Client: The surface my antibody Fv covers is a patch of helices and an adjoining loop on an Acinetobacter protein, the lysozyme inhibitor LprI-like N-terminal domain-containing protein.

The target sequence, possibly a single domain, is: MMKYLTNLIFYAFLSTSICSIAYAKCNQTDQLQTYSCMEQQLKTDKVKMNKIYQRIYQQYDAKNKALLEKAQKAWLSYRDAQCTELTGSLYYGAMGLASGFAHLDCEMNATQFRLKELTSLLEGQ

The starting Fv is: VH: QITLKESGPTLVKPTQTLTLTCTFSGFSLSTSLVGISWIRQPPGKALEWLASIIFYGFNKNNPSLKSRLTVTKDTSKNQVVLTMTNMDPVDTATYYCARLTYTSDGIPYMDVWGQGTLVTVSS VL: DIQMTQSPSSLSTSVGDRVTITCRASQGISNSLAWYQQKPGKAPKLLIYAASNLQSGVASRFSGSGSGTDFTFTISSLQPEDVATYFCQQLYSAPPTFGQGTKLEIK

Predicted structure:
Amino acid sequence: MMKYLTNLIFYAFLSTSICSIAYAKCNQTDQLQTYSCMEQQLKTDKVKMNKIYQRIYQQYDAKNKALLEKAQKAWLSYRDAQCTELTGSLYYGAMGLASGFAHLDCEMNATQFRLKELTSLLEGQ
Amino acid sequence: QITLKESGPTLVKPTQTLTLTCTFSGFSLSTSLVGISWIRQPPGKALEWLASIIFYGFNKNNPSLKSRLTVTKDTSKNQVVLTMTNMDPVDTATYYCARLTYTSDGIPYMDVWGQGTLVTVSS
Amino acid sequence: DIQMTQSPSSLSTSVGDRVTITCRASQGISNSLAWYQQKPGKAPKLLIYAASNLQSGVASRFSGSGSGTDFTFTISSLQPEDVATYFCQQLYSAPPTFGQGTKLEIK
């Protein structure tokens, strides 16, 4: 928790372009290209997460399907509160691309962590 | 070419809600890294920023007016709507919408403005 | 909020003269500054963005310089059509704020 906030704020606002792991991997000389790279990576991660979720869903009985849906809805609500509402408020003052980078980094980290959780459910038989 | 045009009522009574629409062409909010800003200018006075709606639908509202302002978008119609509640004679101004864009280094600027619409708030 | 102070508030000069307008920010804004021209009854027209970049379609006699807190806008040789009010704007921090304007007239 503290690690994500520190890395996001510290890297995104320093005059150097070093931010999160996702930002560094996509970092280009052109910030618009860096932004587009991060958007594409997030899209790929979301597709991967949705595929793993559907595989678990098809394996579960009706009771566990309902519990999985409840958990996923709660996670989606958390992600939107954290990465859109809270991040938007924290980066309100920045008129450049910082709020966009912060949003993308937040969603990428949340999605990657959710992938780990769902993968454990699938493999935990 | 890139154009923006403001539309809505030109006369509003005190306490009423103002709704202005910015209709634009030559770009899309869904496929471009751009935003729309609302700015006003009271007669003979300096320009005042009201709000911006940018990528991912982030809204930035002027804190001095925050509870009065709502900005929404309809990307399929190339429109952004400003709603401002509880209008007062001091809100009489020309209202502009402008496109907010960025340099390759991420520096913002407002490159194209609409012609503006004068809104008079009077009994 | 970051305050933008322009100088002078008005200026009267001759065709062909060099015009200089300054803008000072109350805090550092890096190069996140724009210059506009506004004629009576018209919308602002962007001339300069990012402190020194000339907008497409704008005459080369217009230029801007500076970073941090002190910025200069220059017209190298004043033309009759340049009669207008000129504004600076910072876009570093919300709320983005404008200078009060400089009214430019021909003697």
């Amino acid at each position: 928790m503290m690690k994500y906030l520190t890395n996001l704020i510290f890297y995104a606002f320093l005059s150097t372009s070093i931010c999160s792991i996702a930002y560094a991997k996509c970092n280009q000389t052109d910030q618009l290209q860096t932004y587009s790279c991060m958007e594409q990576q997030l899209k790929t991660d979301k597709v991967k997460m949705n595929k793993i979720y559907q595989r678990i869903y098809q394996q579960y009985d009706a009771k566990n399907k309902a519990l999985l849906e409840k958990a996923q809805k709660a996670w989606l609500s958390y992600r939107d509160a954290q990465c859109t509402e809270l991040t938007g408020s924290l980066y309100y003052g920045a008129m450049g691309l910082a709020s966009g980078f912060a949003h993308l980094d937040c969603e990428m980290n949340a999605t990657q962590f959710r992938l780990k959780e769902l993968t454990s459910l699938l493999e935990g038989q | 070419q890139i154009t923006l045009k403001e539309s809505g009522p030109t006369l509003v009574k005190p306490t009423q809600t103002l709704t202005l629409t910015c209709t634009f062409s030559g770009f899309s909010l869904s496929t471009s890294l751009v935003g729309i800003s609302w700015i006003r200018q009271p007669p003979g006075k300096a320009l005042e920023w009201l709000a911006s709606i940018i990528f991912y639908g982030f809204n930035k509202n002027n804190p001095s007016l925050k509870s009065r302002l709502t900005v929404t978008k309809d990307t399929s119609k190339n429109q952004v709507v400003l709603t401002m509640t509880n209008m007062d004679p001091v809100d009489t101004a020309t209202y502009y919408c402008a496109r907010l864009t960025y340099t390759s280094d991420g520096i913002p600027y407002m490159d194209v403005w609409g012609q503006g619409t004068l809104v008079t708030v009077s009994s | 909020d970051i305050q933008m102070t322009q100088s002078p508030s008005s200026l009267s000069t001759s065709v062909g003269d060099r015009v200089t307008i300054t803008c000072r920010a109350s805090q550092g804004i890096s190069n996140s500054l724009a210059w506009y021209q506004q004629k009576p009854g018209k919308a602002p027209k962007l001339l300069i963005y990012a402190a020194s970049n000339l907008q497409s379609g704008v005459a080369s006699r217009f230029s801007g310089s500076g970073s941090g807190t002190d910025f200069t806008f220059t017209i190298s040789s004043l033309q009759p059509e340049d009669v207008a009010t000129y504004f600076c704007q910072q876009l570093y921090s919300a709320p983005p704020t404008f200078g009060q304007g400089t009214k430019l007239e021909i003697k």

Consultant: All the structures and binding effects here are computed, and none is measured. Numbering runs sequentially along each chain, not by an antibody scheme. H: and L: mark the binder's heavy and light chains, and unprefixed residues are the target's. Each variant is built on the baseline, the best design so far.

Client: Does H:p.Phe55His make this a weaker binder?

Consultant: No, predicted binding is about unchanged. In CDR-H2, H:Phe55 rests against Leu97 and Gly100. Histidine gives that up to hydrogen-bond with Glu39, while H:Tyr56 loses its own bond to Glu39. It looks like an even trade, and the baseline stays.

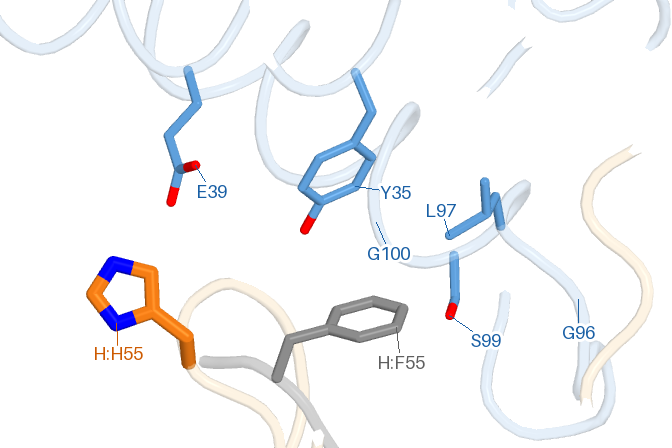
H:p.Phe55His near Glu39, Leu97 and Gly100, with the old side chain gray, the new one orange and target residues blue. The close-ups each come from a single predicted structure, whose polar contacts are dashed; the description keeps to bonds found in a majority of the models.

Client: Were the binder to carry H:p.Tyr56Trp/H:p.Lys60Gln, how would it fare?

Consultant: Likely better, and this becomes the baseline. Both swaps are in CDR-H2. H:Tyr56 lies against Tyr35, Glu39, His103 and Leu104. Tryptophan keeps His103 but shifts onto Thr84, Gly88, Ser99 and Gly100, bonding to Ser99 instead of Glu39. Its broad ring may suit the shallow surface these small residues leave. H:Gln60 keeps the lysine's contacts with Tyr92 but drops its bonds to the Tyr91 and Ala94 backbone. This variant alone cannot assign the credit.

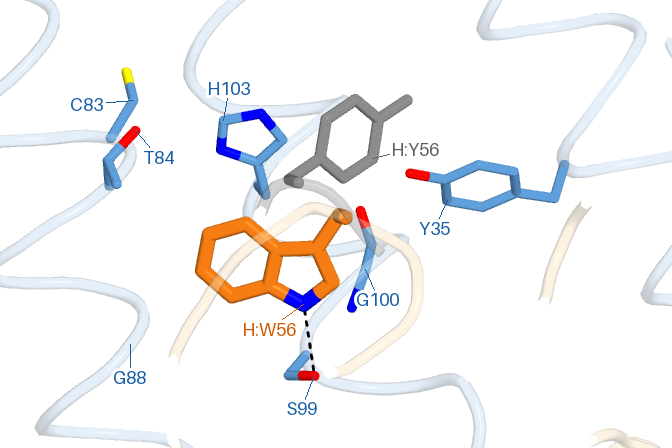
H:p.Tyr56Trp with Thr84, Gly88, Ser99, Gly100 and His103.

Client: Is binding preserved in the H:p.Tyr102Phe/H:p.Asp105Ser variant?

Consultant: No, it's predicted to be greatly reduced, so the baseline holds. In CDR-H3, either ring at H:102 sits on Gly96 and Leu97, and either residue at H:105 bonds to Gln31 through its backbone. A ring hydroxyl and a negative charge disappear, but the contacts don't explain the drop.

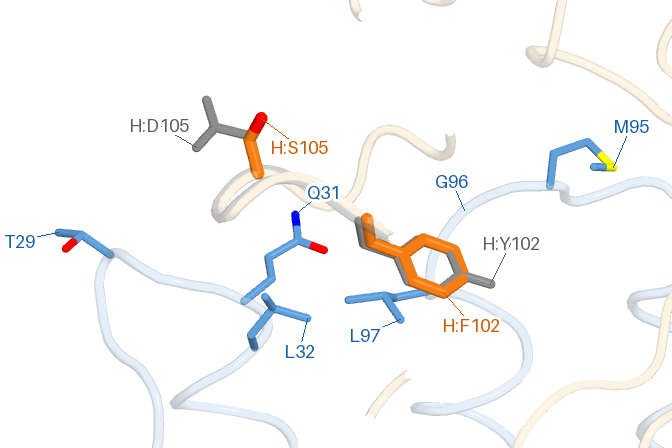
H:p.Tyr102Phe/H:p.Asp105Ser with Gln31, Gly96 and Leu97.

Client: If the H:p.Gly106Ile variant were made, would it lose grip on the target?

Consultant: Yes, its modelled grip would loosen sharply. H:Gly106, in CDR-H3, only grazes Gln31, Gly96 and Leu97. With isoleucine the binder cannot be placed reliably, so there are no new contacts to read. A branched side chain may crowd the target or distort the loop. Glycine stays.

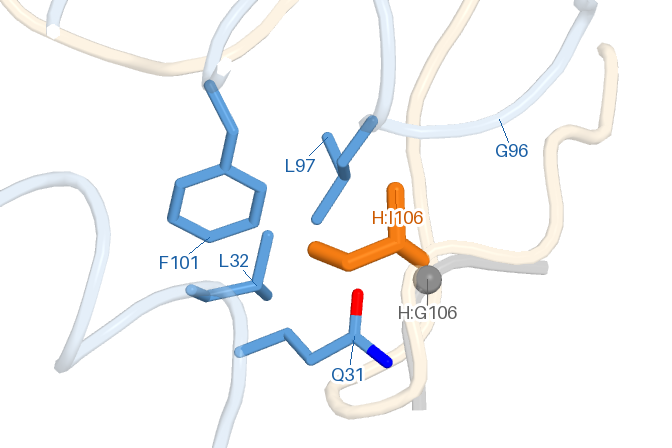
H:p.Gly106Ile laid onto the earlier design's pose, beside Gln31, Gly96 and Leu97.

Client: Where does H:p.Trp56Leu/H:p.Tyr102Ala/L:p.Ser93Phe land relative to the baseline?

Consultant: Far below it in the prediction, with no trustworthy binding arrangement. It removes the tryptophan covering Ser99, Gly100 and His103 and the tyrosine covering Gly96 and Leu97. It also adds bulk in CDR-L3, where L:Ser93 just brushes Gly93 and Met95. Losing those rings is a plausible cause, but the swaps can't be separated, and none is kept.

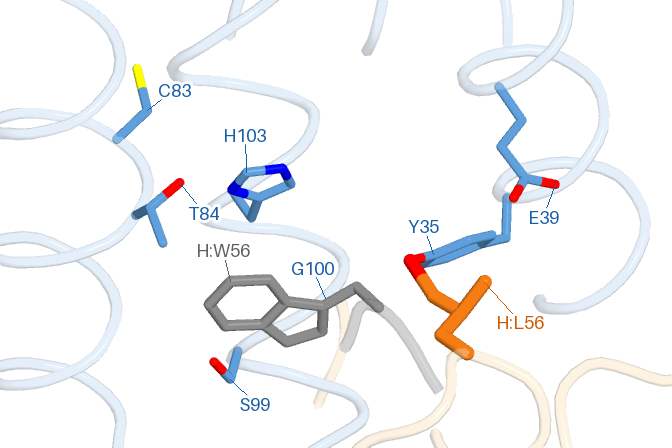
H:p.Trp56Leu with Thr84, Ser99, Gly100 and His103.

Client: I'm thinking about H:p.Ile54Tyr/H:p.Phe55His/H:p.Tyr102Phe. Worth it?

Consultant: Probably, yes. A gain in binding is predicted, and all three swaps join the baseline. In CDR-H2, H:Ile54 skims Ser99, whereas tyrosine skims Ala94 and Met95. H:His55 keeps the phenylalanine's current contact with Tyr35 and exchanges Leu97 and Gly100 for a hydrogen bond to Glu39, giving that acid a polar partner. H:Phe102 stays on Gly96 and Leu97.

Nearby, H:Leu33 picks up Leu97, and H:Trp56 leaves Thr84 and Gly88 for Tyr35 and Leu97. The gain may reflect this joint repacking, with no single swap shown to be responsible.

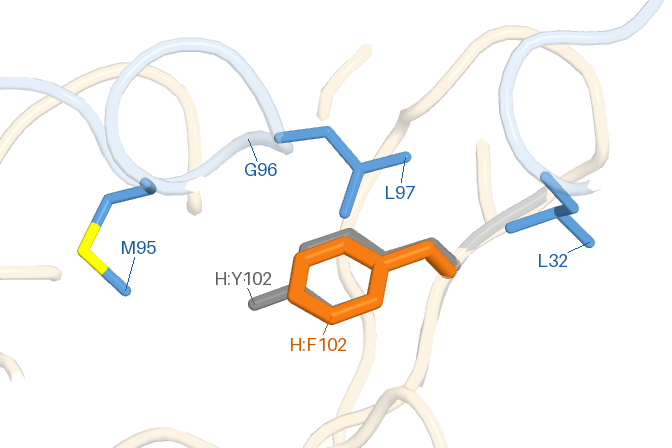
H:p.Tyr102Phe with Leu32, Met95, Gly96 and Leu97.

Client: Does H:p.Asp105Ser alone weaken this binder?

Consultant: No, computed binding is about the same, and aspartate stays. The bond to Gln31 uses the binder's backbone, which serine supplies equally well. Since H:Phe102 is already present, the pair that fares so poorly on the earlier baseline is tolerated here, suggesting that its effect depends on the surrounding residues.

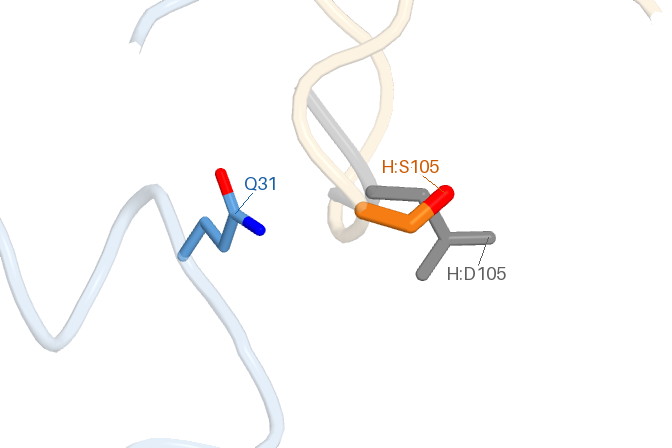
H:p.Asp105Ser beside Gln31.

Client: How would the binder fare with H:p.Trp56Gln/H:p.Pro108Val?

Consultant: Likely far worse than the baseline, so neither swap is adopted. H:Trp56 spans Tyr35, Leu97, Ser99, Gly100 and His103, while glutamine offers only a hydrogen bond to Glu39. H:His55 also loses Tyr35, and L:Ala94 loses Tyr92. In CDR-H3, valine retains the contacts of H:Pro108 with Met95 and Gly96. Lost aromatic coverage is the likelier cause, though removing proline could also slacken the loop.

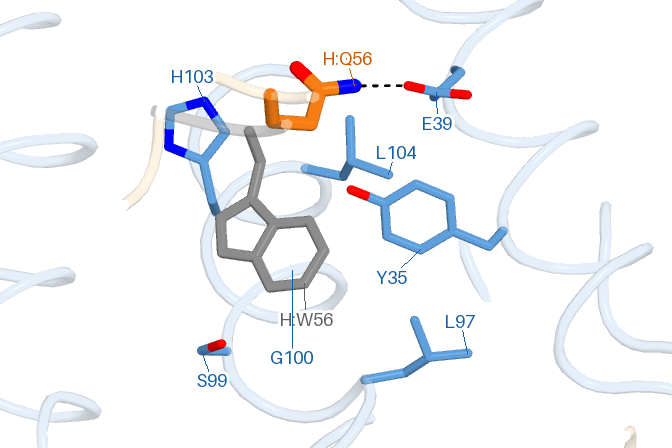
H:p.Trp56Gln with Tyr35, Glu39, Leu97 and His103.

Client: Is binding preserved with H:p.Trp56Ile?

Consultant: No, it's expected to fall steeply. The tryptophan's broad contact and its bond to Ser99 give way to a complex too uncertain to interpret. This swap isolates the position and suggests that being hydrophobic is not enough: a short, branched side chain probably cannot cover what a flat ring does. Tryptophan stays.

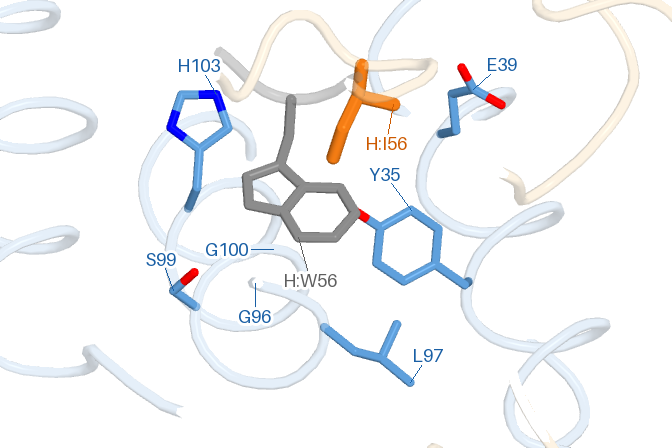
H:p.Trp56Ile with Tyr35, Leu97, Ser99, Gly100 and His103.

Client: Would an H:p.Phe58His/H:p.Gly106Lys variant lose its grip?

Consultant: Yes, its predicted grip would loosen greatly, so the baseline stands. In CDR-H2, H:Phe58 lies against Thr84, Thr87, Gly88, Ser99 and His103. Histidine keeps all but His103 and adds hydrogen bonds to the backbone of Cys83, Thr84 and Gly88. H:Lys106 presses on Gln31 and Leu97, which glycine hardly reaches. Gly96 loses contact with H:Pro108 and gains it with H:Tyr54.

The contacts don't account for such a loss. Burying polar groups may be costly, or CDR-H3 may need its glycine, as the isoleucine swap there also suggests.

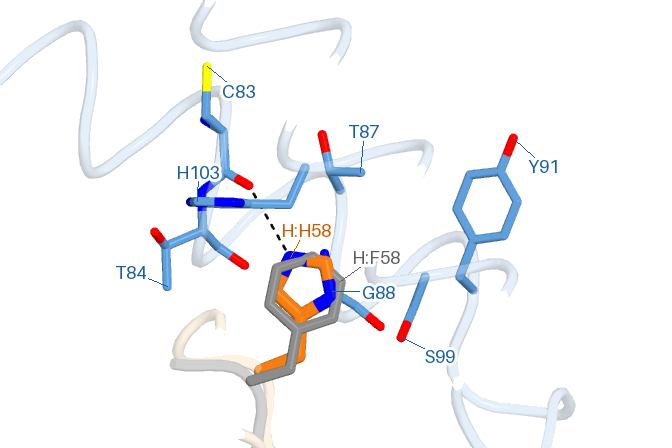
H:p.Phe58His with Cys83, Thr84, Thr87, Gly88 and His103.

Client: Where does H:p.Trp56Tyr/H:p.Gln60Lys/H:p.Phe102Tyr land?

Consultant: Below the baseline, by prediction, so it is set aside. H:Tyr56 keeps the Ser99 bond and touches Gly100 and His103, but misses Tyr35 and Leu97. H:Lys60 bonds to the Tyr92 and Ala94 backbone just as glutamine does, and H:Tyr102 still covers Gly96 and Leu97. The light chain even gains contacts with Met95. The smaller ring at H:56 is the most visible suspect, although it isn't isolated here.

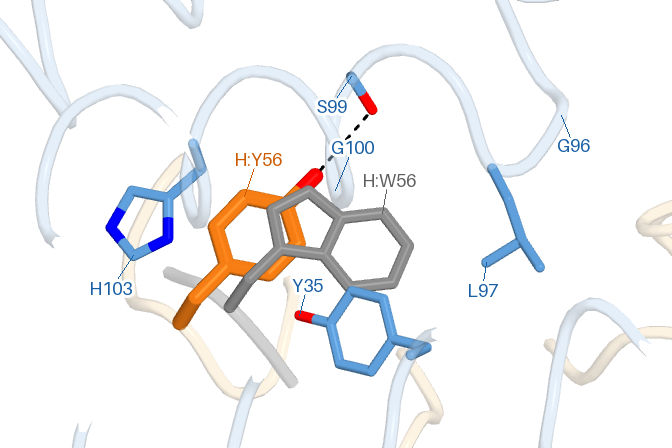
H:p.Trp56Tyr with Tyr35, Leu97, Ser99, Gly100 and His103.

Client: What about H:p.Gln60Lys by itself? Worth it?

Consultant: Probably, yes. Binding is predicted to improve, making this the baseline. Lysine keeps the glutamine's contact with Tyr92 and its bonds to the Tyr92 and Ala94 backbone, and reaches the backbone of Tyr91 too. Its long, positively charged side chain plausibly suits this cluster of carbonyl oxygens. Elsewhere, H:Tyr54 gains a bond to the Met95 backbone, H:Gly106 pairs backbone to backbone with Leu97, and L:Ala94 meets Met95.

In hindsight, tryptophan probably drives the gain from H:p.Tyr56Trp/H:p.Lys60Gln, though the background differs.

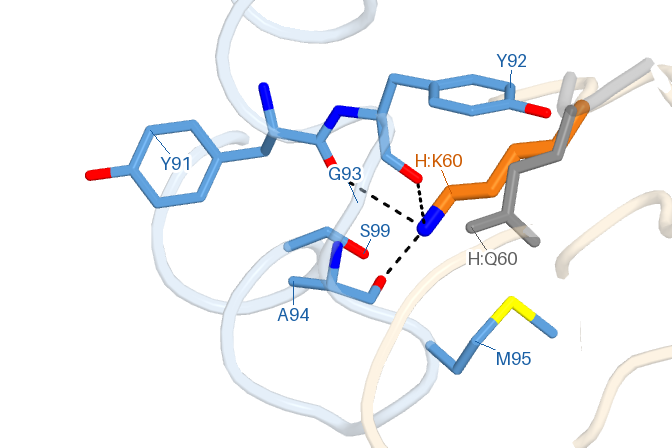
H:p.Gln60Lys with Tyr91, Tyr92, Ala94 and Met95.

Client: Does H:p.Trp56Thr/H:p.Thr103Trp make it a weaker binder?

Consultant: Yes, far weaker in the model, and neither swap is kept. Threonine at H:56 only skirts Tyr35 and Glu39, giving up the tryptophan's footprint, and H:Phe58 loses Thr84, Thr87 and Ser99. In CDR-H3, H:Trp103 scarcely reaches Leu32, like the threonine it replaces, so the added ring appears to offer no compensation.

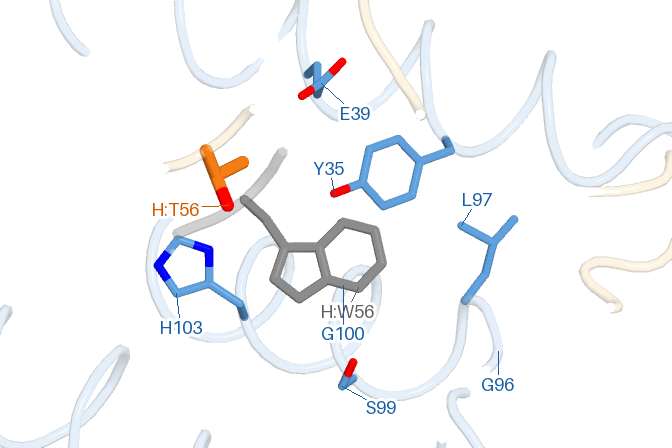
H:p.Trp56Thr with Tyr35, Glu39, Leu97 and His103.

Client: Were it to carry H:p.Leu33Lys/L:p.Leu91Ile/L:p.Ala94Leu, how would it fare?

Consultant: Likely far worse, leaving the baseline unchanged. In CDR-H1, H:Leu33 nestles against Leu32, Tyr35 and Leu97. Lysine keeps Tyr35 and forms a salt bridge with Glu39, but abandons the leucines. In CDR-L3, L:Ile91 makes fuller contact with Met95 than leucine does, and L:Leu94 keeps the alanine's contacts with Tyr92, Gly93 and Met95. H:Trp49 gains Met95, while H:Gly106 loses its bond to Leu97. A salt bridge may be poor payment for the losses around Leu97, but the light-chain swaps could also contribute.

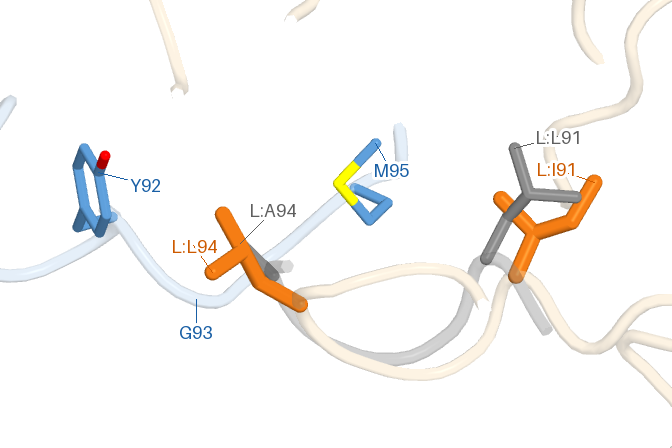
L:p.Ala94Leu/L:p.Leu91Ile with Tyr92, Gly93 and Met95.

Client: Which design comes out best overall?

Consultant: The one carrying H:p.Ile54Tyr/H:p.Phe55His/H:p.Tyr56Trp/H:p.Tyr102Phe, with H:Lys60 restored and the light chain unchanged. It is predicted to bind far better than the start, and its interface is modelled with confidence.

Its sequence is: VH: QITLKESGPTLVKPTQTLTLTCTFSGFSLSTSLVGISWIRQPPGKALEWLASIYHWGFNKNNPSLKSRLTVTKDTSKNQVVLTMTNMDPVDTATYYCARLTFTSDGIPYMDVWGQGTLVTVSS VL: DIQMTQSPSSLSTSVGDRVTITCRASQGISNSLAWYQQKPGKAPKLLIYAASNLQSGVASRFSGSGSGTDFTFTISSLQPEDVATYFCQQLYSAPPTFGQGTKLEIK

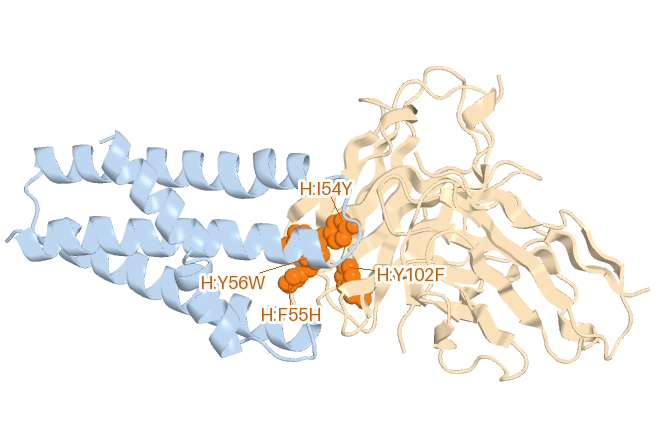
The whole final complex, with the target pale blue, the binder pale orange and side chains that differ from the start as orange spheres.

Client: So what does this target want from a binder?

Consultant: The predictions favor broad aromatic cover on the helices: tryptophan at H:56, spanning from Tyr35 to His103, with phenylalanine at H:58 over Thr84, Thr87 and Gly88. Around Leu97 they favor a nonpolar rim including H:Leu33 and a ring at H:102, with H:His55 serving Glu39 at the edge, though that evidence comes from combined swaps.

Along the target's loop they favor hydrogen bonds to the backbone, most clearly from lysine at H:60, supported by H:Tyr54, H:Gly106 and L:Ala94, while H:Pro108 and L:Pro96 flank Met95. H:105 binds through its own backbone and accepts aspartate or serine once H:Tyr54 and H:His55 are present.

They argue against shrinking H:Trp56, putting bulk at H:Gly106, or assuming that a new hydrogen bond or salt bridge will repay lost nonpolar contact.